User: The target is an ASCH domain-containing protein from Hymenobacter: MVLGFNEAFIPAIVAGTKIHTIRAGQRWQAGVVAQFCARAQQPDCYEFWGPRPIVRVQAVELTATELRIDGRRLEPAELLALAQADGFAVAAELLAFFADQPLPFHAQLLHWTDHRY

The starting nanobody, numbered sequentially rather than by an antibody scheme, is: EVQLLESGGGEVQPGGSLRLSCAASGFTFSTAFMSWYRQAPGKQREWVSHIGGSGSTVYAESVKGRFTISRDNAKNTLYLQMSSLRAEDTAVYYCARLTYSGSDYIDVWGQGTLVTVKP

Structure prediction before any mutation:
Amino acid sequence: MVLGFNEAFIPAIVAGTKIHTIRAGQRWQAGVVAQFCARAQQPDCYEFWGPRPIVRVQAVELTATELRIDGRRLEPAELLALAQADGFAVAAELLAFFADQPLPFHAQLLHWTDHRY
Amino acid sequence: EVQLLESGGGEVQPGGSLRLSCAASGFTFSTAFMSWYRQAPGKQREWVSHIGGSGSTVYAESVKGRFTISRDNAKNTLYLQMSSLRAEDTAVYYCARLTYSGSDYIDVWGQGTLVTVKP
């Protein structure tokens, strides 16, 4: 299953500092093998990293001011940690990125490591 | 509607400097995730740099230490300061906005501005 990334996130993914991603809906399940691609849905789409399983999926609900994982509101320090592990500099950056979505925004946090919130 | 208009391209000698600008409209610029791309003649488009909504920056290895991405939120303008230019930097440079739409991350592109580094 193709998992597309903007090229700006690739250095963090390869370095191991971005360890999960947020995707709208409920399309993903644990055990699905993801193909890590840049420029998904374009003729010059390419794999930048070897395929690997999504090892964990957690439910995300995001509002303008908070993020819930599996129904639990994250404390500020944990939200910061999640944002940084998702490739954002700070929590406000993650929240602003998704702010144009219909709120509450329902998504999945896709893990390719054993990390959990 | 999202509009991105690049300017500031031109001819420059090797080792020279240029500053590219991208005027943005049709979206909330101050929190937008913005990138520069380039396309050399006969080559595929290449990602150059990215700036997040908080001002965090990421660079392609080929431009690290030579290029600086920045933004002026009061002017809705993205910049790329290029220095120590080389012949291989010759390309059309594109401004882009990263957004989330449908089920994926999508770039919306500008028109481009040509940078020519003389041999």

Reply: All structures and outcomes here are predicted rather than measured, so real binding may differ.

User: What do the binder mutations F33Y and Y100T do?

Reply: In CDR1, Phe33 rests against the target's Phe88, Glu93 and Phe97. In CDR3, Tyr100 lies among target residues including Arg23, Phe97, Phe98 and Phe105, and hydrogen-bonds to Ala24's backbone. The modelled interaction gets much weaker. Tyr33 adds the target's Phe9, but Thr100 misses its Arg23, Ala24 and Phe105, probably being too short.

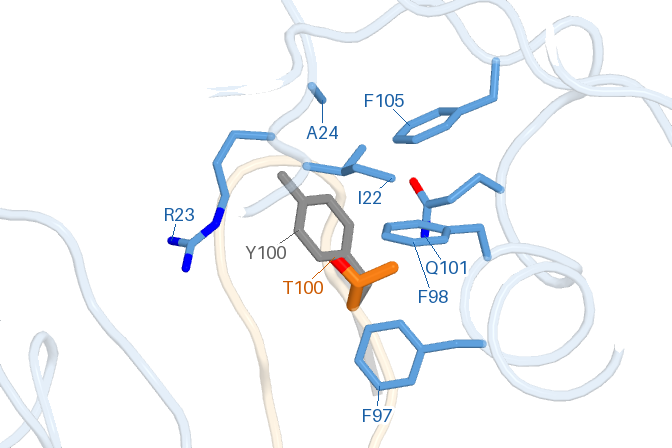
Y100T near target Arg23, Ala24 and Phe105, with the old side chain gray, the new one orange and target residues blue. Each close-up shows one of several predicted models, with close polar atoms joined by dashes; the discussion ignores those that don't recur across predictions.

User: What about F33I, H50F and S54G?

Reply: Phe33 shares the target's Glu93 with CDR2's Ser54, which hydrogen-bonds to it, while His50 touches target Ala8. This mutant's modelled interaction is far weaker. Phe50 keeps its partner, but Ile33 and Gly54 largely release the glutamate, a likely cost.

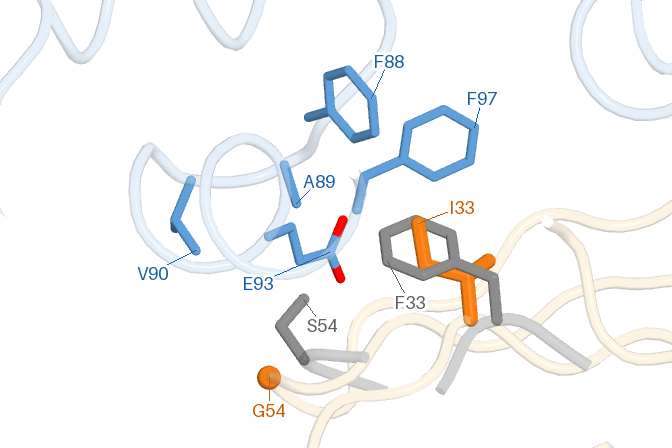
F33I and S54G beside target Phe88, Glu93 and Phe97.

User: And S103T with D107P, in CDR3?

Reply: Ser103 grazes the target's Arg23 and Arg27, and Asp107 hydrogen-bonds to its Asn6. The modelled interaction is essentially unchanged, so the baseline stays. Thr103 meets target Arg27 and bonds through its backbone to Arg23, while Pro107 loses contact. Gain and loss may cancel.

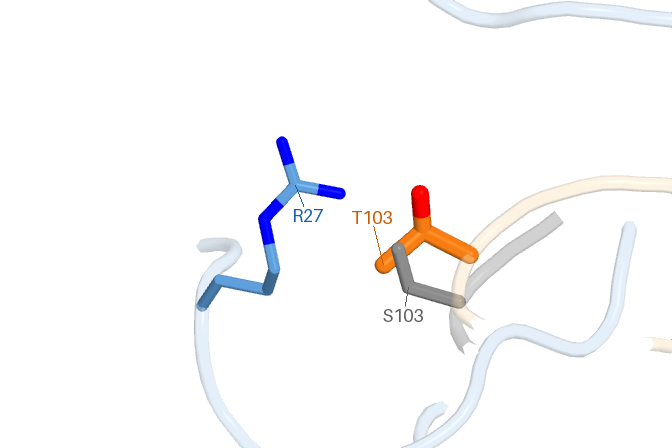
S103T beside target Arg27.

User: How do T31I, F33R and D107G fare?

Reply: Thr31 touches target Ala96, Phe33 covers the target's Phe88 and Phe97, and Asp107 bonds to its Asn6. The modelled interaction weakens sharply. The binder shifts, with Arg33 forming a salt bridge to target Asp100 and the other two positions largely disengaged. A charge probably suits the aromatic patch poorly.

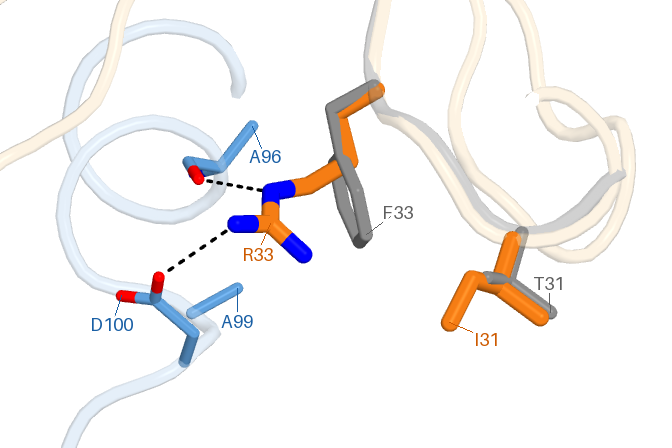
F33R and T31I near target Ala96, Ala99 and Asp100, with the old binder laid onto the new pose.

User: What happens with F33N, G55R and D104K?

Reply: Phe33 sits on that aromatic patch, Gly55 skims target Glu93, and Asp104 forms a salt bridge with target Arg23. The modelled interaction gets much weaker, and the binder cannot be placed reliably. Losing the ring and putting lysine near arginine could both hurt.

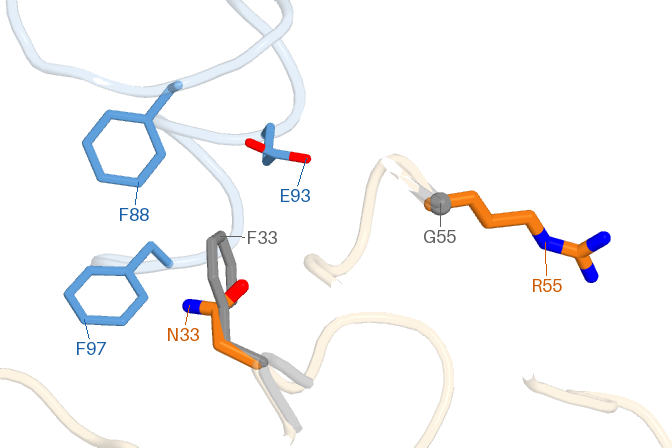
F33N and G55R laid onto the earlier pose, near target Phe88, Glu93 and Phe97.

User: And S56K with D104Q?

Reply: Ser56 brushes the target's Ala89 and Glu93, and Asp104 pairs with its Arg23. The result is a far weaker modelled interaction. Lys56 only grazes target Gly87, and Gln104 hydrogen-bonds to target Gln41, probably a poor substitute for the salt bridge.

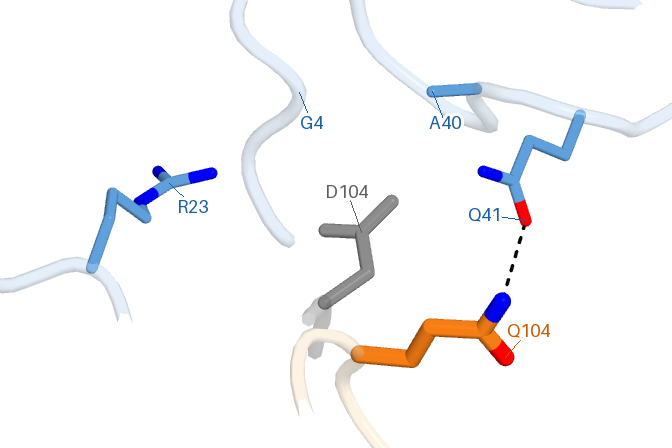
D104Q with target Arg23, Ala40 and Gln41.

User: What about F33Y and L98E?

Reply: Phe33 and CDR3's Leu98 both lean on target Phe97, and the leucine also meets target Asn6. The modelled interaction weakens greatly, leaving no dependable pose. Burying glutamate against a phenylalanine is plausibly costly, though the tyrosine may contribute.

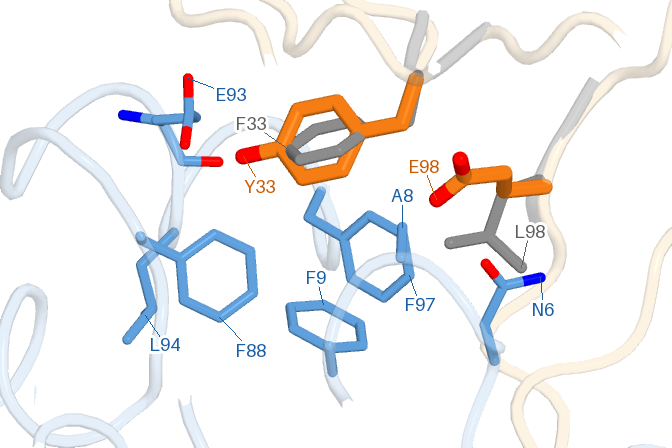
F33Y and L98E laid onto the earlier pose, near target Asn6, Phe88 and Phe97.

User: How does T31I with H50F compare?

Reply: Thr31 and His50 touch the target's Ala96 and Ala8, respectively. The modelled interaction gets weaker. Both replacements keep those partners, and although binder Ser54 fits less closely against target Glu93, the contacts offer no clear explanation.

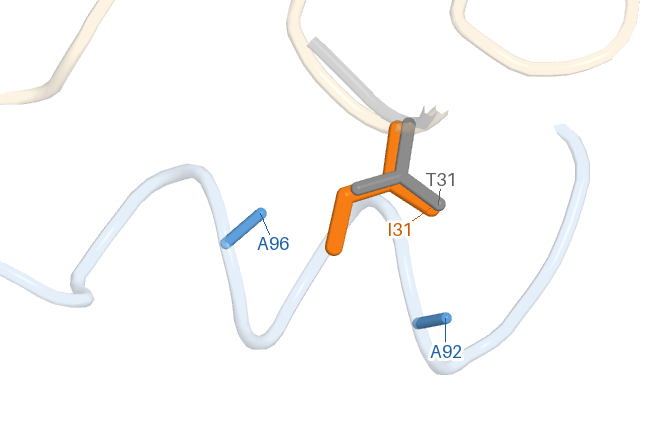
T31I near target Ala92 and Ala96, with the old binder laid onto the new pose.

User: And F33Y, Y100S and D104R together?

Reply: Phe33 and Tyr100 cover the target's phenylalanines, while Asp104 pairs with its Arg23. Here the modelled interaction is much weaker and the placement uncertain. Serine probably leaves a gap, and the new arginine may repel the target's.

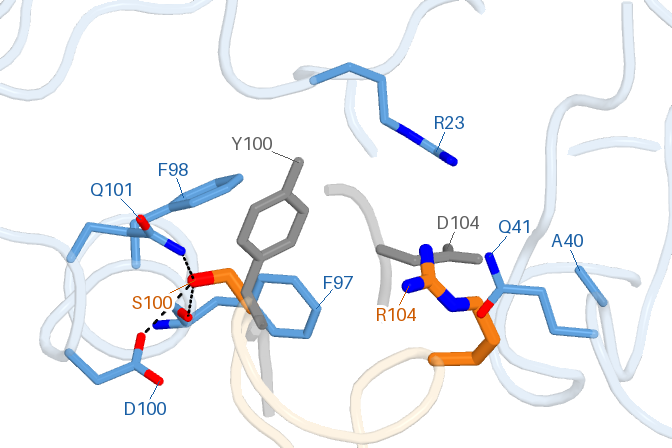
Y100S and D104R near target Arg23, Phe97 and Phe98.

User: What do G102N and S103D do?

Reply: In CDR3, Gly102 skims the target's Ala24, and Ser103 its Arg23 and Arg27. The modelled interaction gets stronger, making this the baseline. Both new residues touch only lightly, so contacts explain little. Asp103 may benefit from the nearby arginines, since charges attract at a distance.

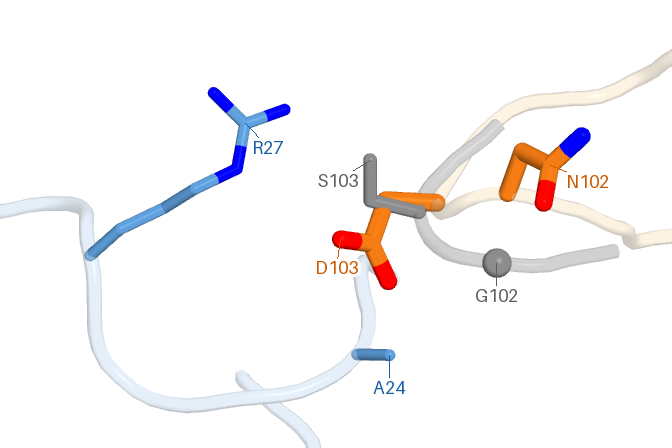
S103D and G102N near target Ala24 and Arg27.

User: What do F33Y and L98E do on this baseline?

Reply: Phe33 and Leu98 still share target Phe97. Again the modelled interaction becomes far weaker, with no trustworthy pose. Added polarity seems just as unwelcome on this hydrophobic surface as before.

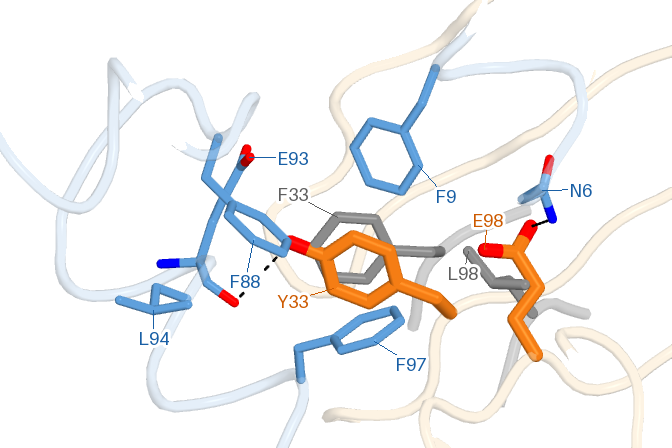
F33Y and L98E with target Phe9, Phe88 and Phe97.

User: What about T99M and Y105I?

Reply: In CDR3, Thr99 grazes target Phe97. Tyr105 contacts the target's Phe9, Arg23, Phe97 and Phe98 and hydrogen-bonds to Ile22's backbone. The modelled interaction weakens. Met99 adds nothing, and Ile105 keeps only target Phe9 and Phe97. The lost contacts may matter here, but neither mutation is isolated.

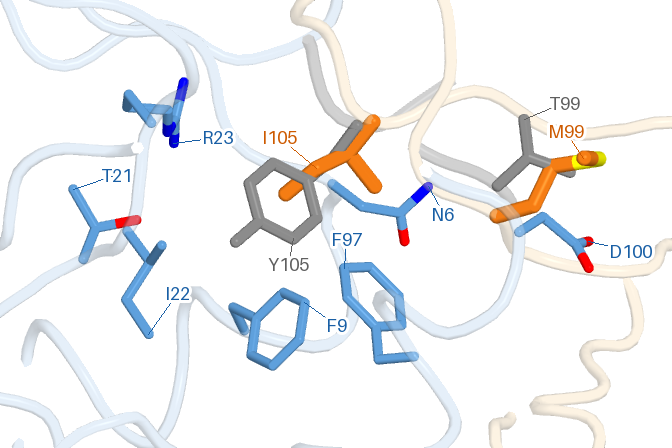
Y105I and T99M near target Phe9, Ile22 and Phe97.

User: And Y100V with Y105P?

Reply: Both tyrosines lie against the target's Arg23, Phe97 and Phe98 and bond to its backbone. A much weaker modelled interaction follows. Val100 retains those phenylalanines and Pro105 meets target Phe5 and Asn6, but the bonds to target Ala24 and Ile22 vanish. Valine probably underfills its site, and proline may distort the loop.

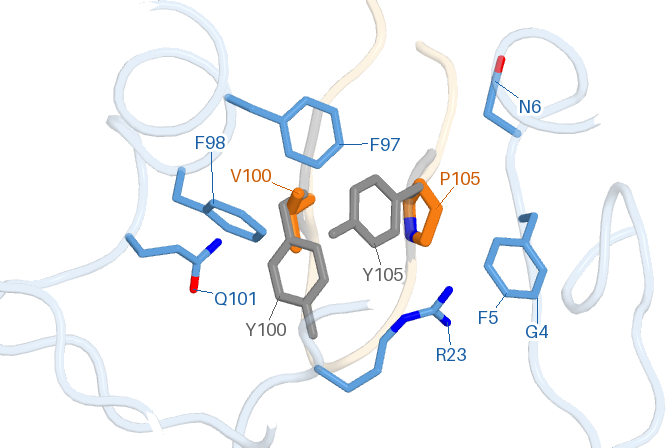
Y100V and Y105P near target Phe5, Asn6, Arg23 and Phe97.

User: How do G53F, N102S and Y105V fare?

Reply: In CDR2, Gly53's backbone bonds to target Glu93. Asn102 brushes target Gln41, and Tyr105 holds the contacts just described. The modelled interaction strengthens, and all three mutations enter the baseline. Phe53 keeps the bond and settles against the target's Ala92, Glu93 and Ala96. Ser102 touches lightly and Val105 has no lasting contact, so the new CDR2 packing may outweigh the lost tyrosine.

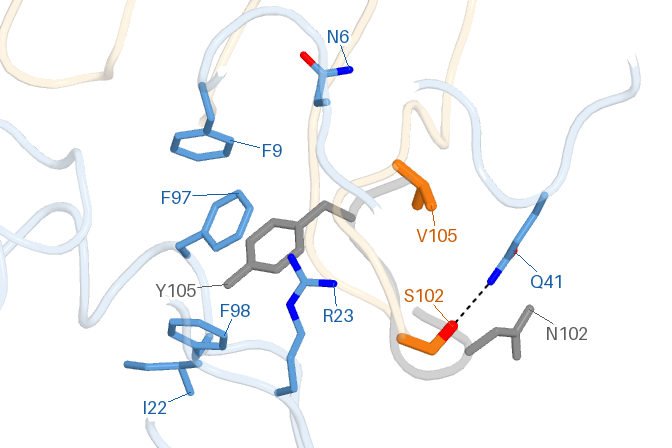
Y105V and N102S near target Ile22, Arg23 and Gln41.

User: What happens with F53P and V105R?

Reply: Phe53 lies on the target around Glu93, while Val105 has no steady partner. The modelled interaction gets stronger still, and this mutant becomes the baseline. Pro53 rests on target Glu93 without the backbone bond, and Arg105 just reaches target Gln42. These contacts do not explain the gain, though proline might stiffen CDR2 usefully.

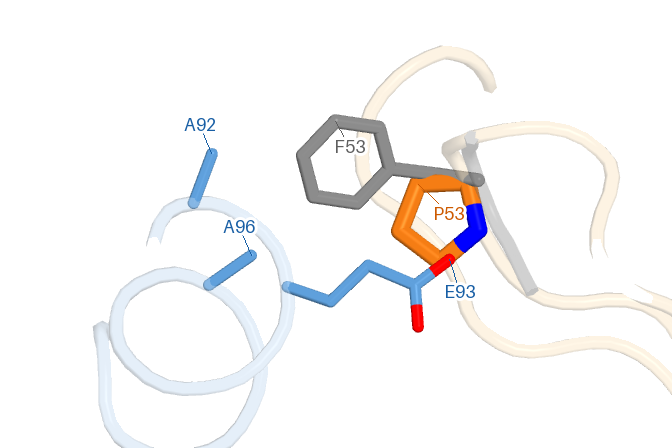
F53P beside target Ala92, Glu93 and Ala96.

User: And F33W with Y100W?

Reply: Phe33 now touches the target's Phe88, Glu93, Ala96 and Phe97, and Tyr100 still bonds to its Ala24. The modelled interaction comes out far weaker. Trp33 loses target Ala96, and Trp100 loses that bond and target Arg23. The larger rings probably fit less well.

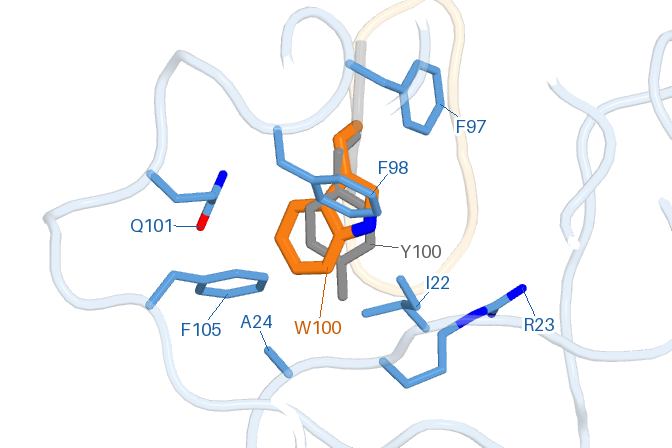
Y100W among target Arg23, Ala24, Phe98 and Phe105.

User: What about F33H, P53G and L98F?

Reply: Phe33 and Pro53 meet target Glu93, while Phe33 and Leu98 share target Phe97. The modelled interaction gets much weaker. His33 bonds to the glutamate's backbone but loses target Ala96, Gly53 hardly makes contact, and binder Phe98 adds target Phe9. A more polar ring, a looser loop or crowding could be responsible.

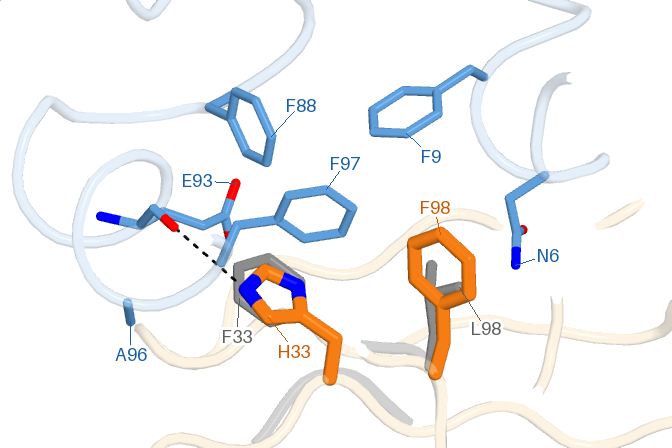
F33H and L98F near target Phe9, Glu93, Ala96 and Phe97.

User: Which design is best overall, and what does this target want?

Reply: The design carrying G53P, G102S, S103D and Y105R leads, with a far stronger modelled interaction than the start: EVQLLESGGGEVQPGGSLRLSCAASGFTFSTAFMSWYRQAPGKQREWVSHIGPSGSTVYAESVKGRFTISRDNAKNTLYLQMSSLRAEDTAVYYCARLTYSSDDRIDVWGQGTLVTVKP

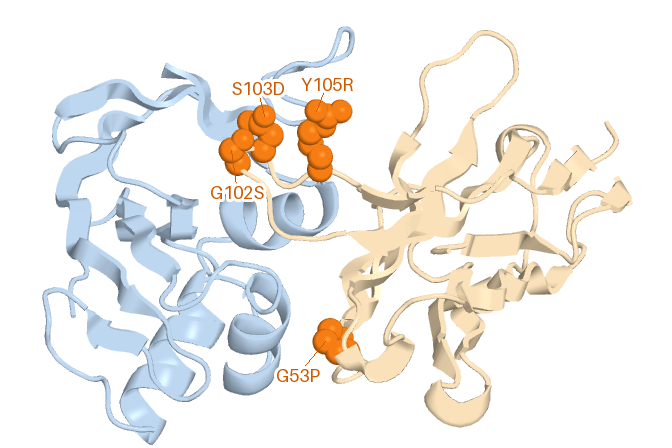
The whole final complex, with the target pale blue, the binder pale orange and side chains that differ from the start as orange spheres.

The predictions favor hydrophobic cover around the target's Phe97: phenylalanine at binder position 33, leucine at 98 and tyrosine at 100, which also bonds to target Ala24. They favor aspartate at 104 to pair with target Arg23, and possibly another at 103. In CDR2, Pro53 rests on target Glu93 while the small, polar Ser54 and Ser56 hydrogen-bond to it. Framework Tyr37 and Trp47 hold the target around Asn6 to Ala8, and binder position 105 needs no aromatic ring.

The predictions argue against replacing the binder's Phe33 or Tyr100, adding charge at 98, or removing the negative charge at 104. Every mutant combines several mutations, so these single-position preferences remain inferences.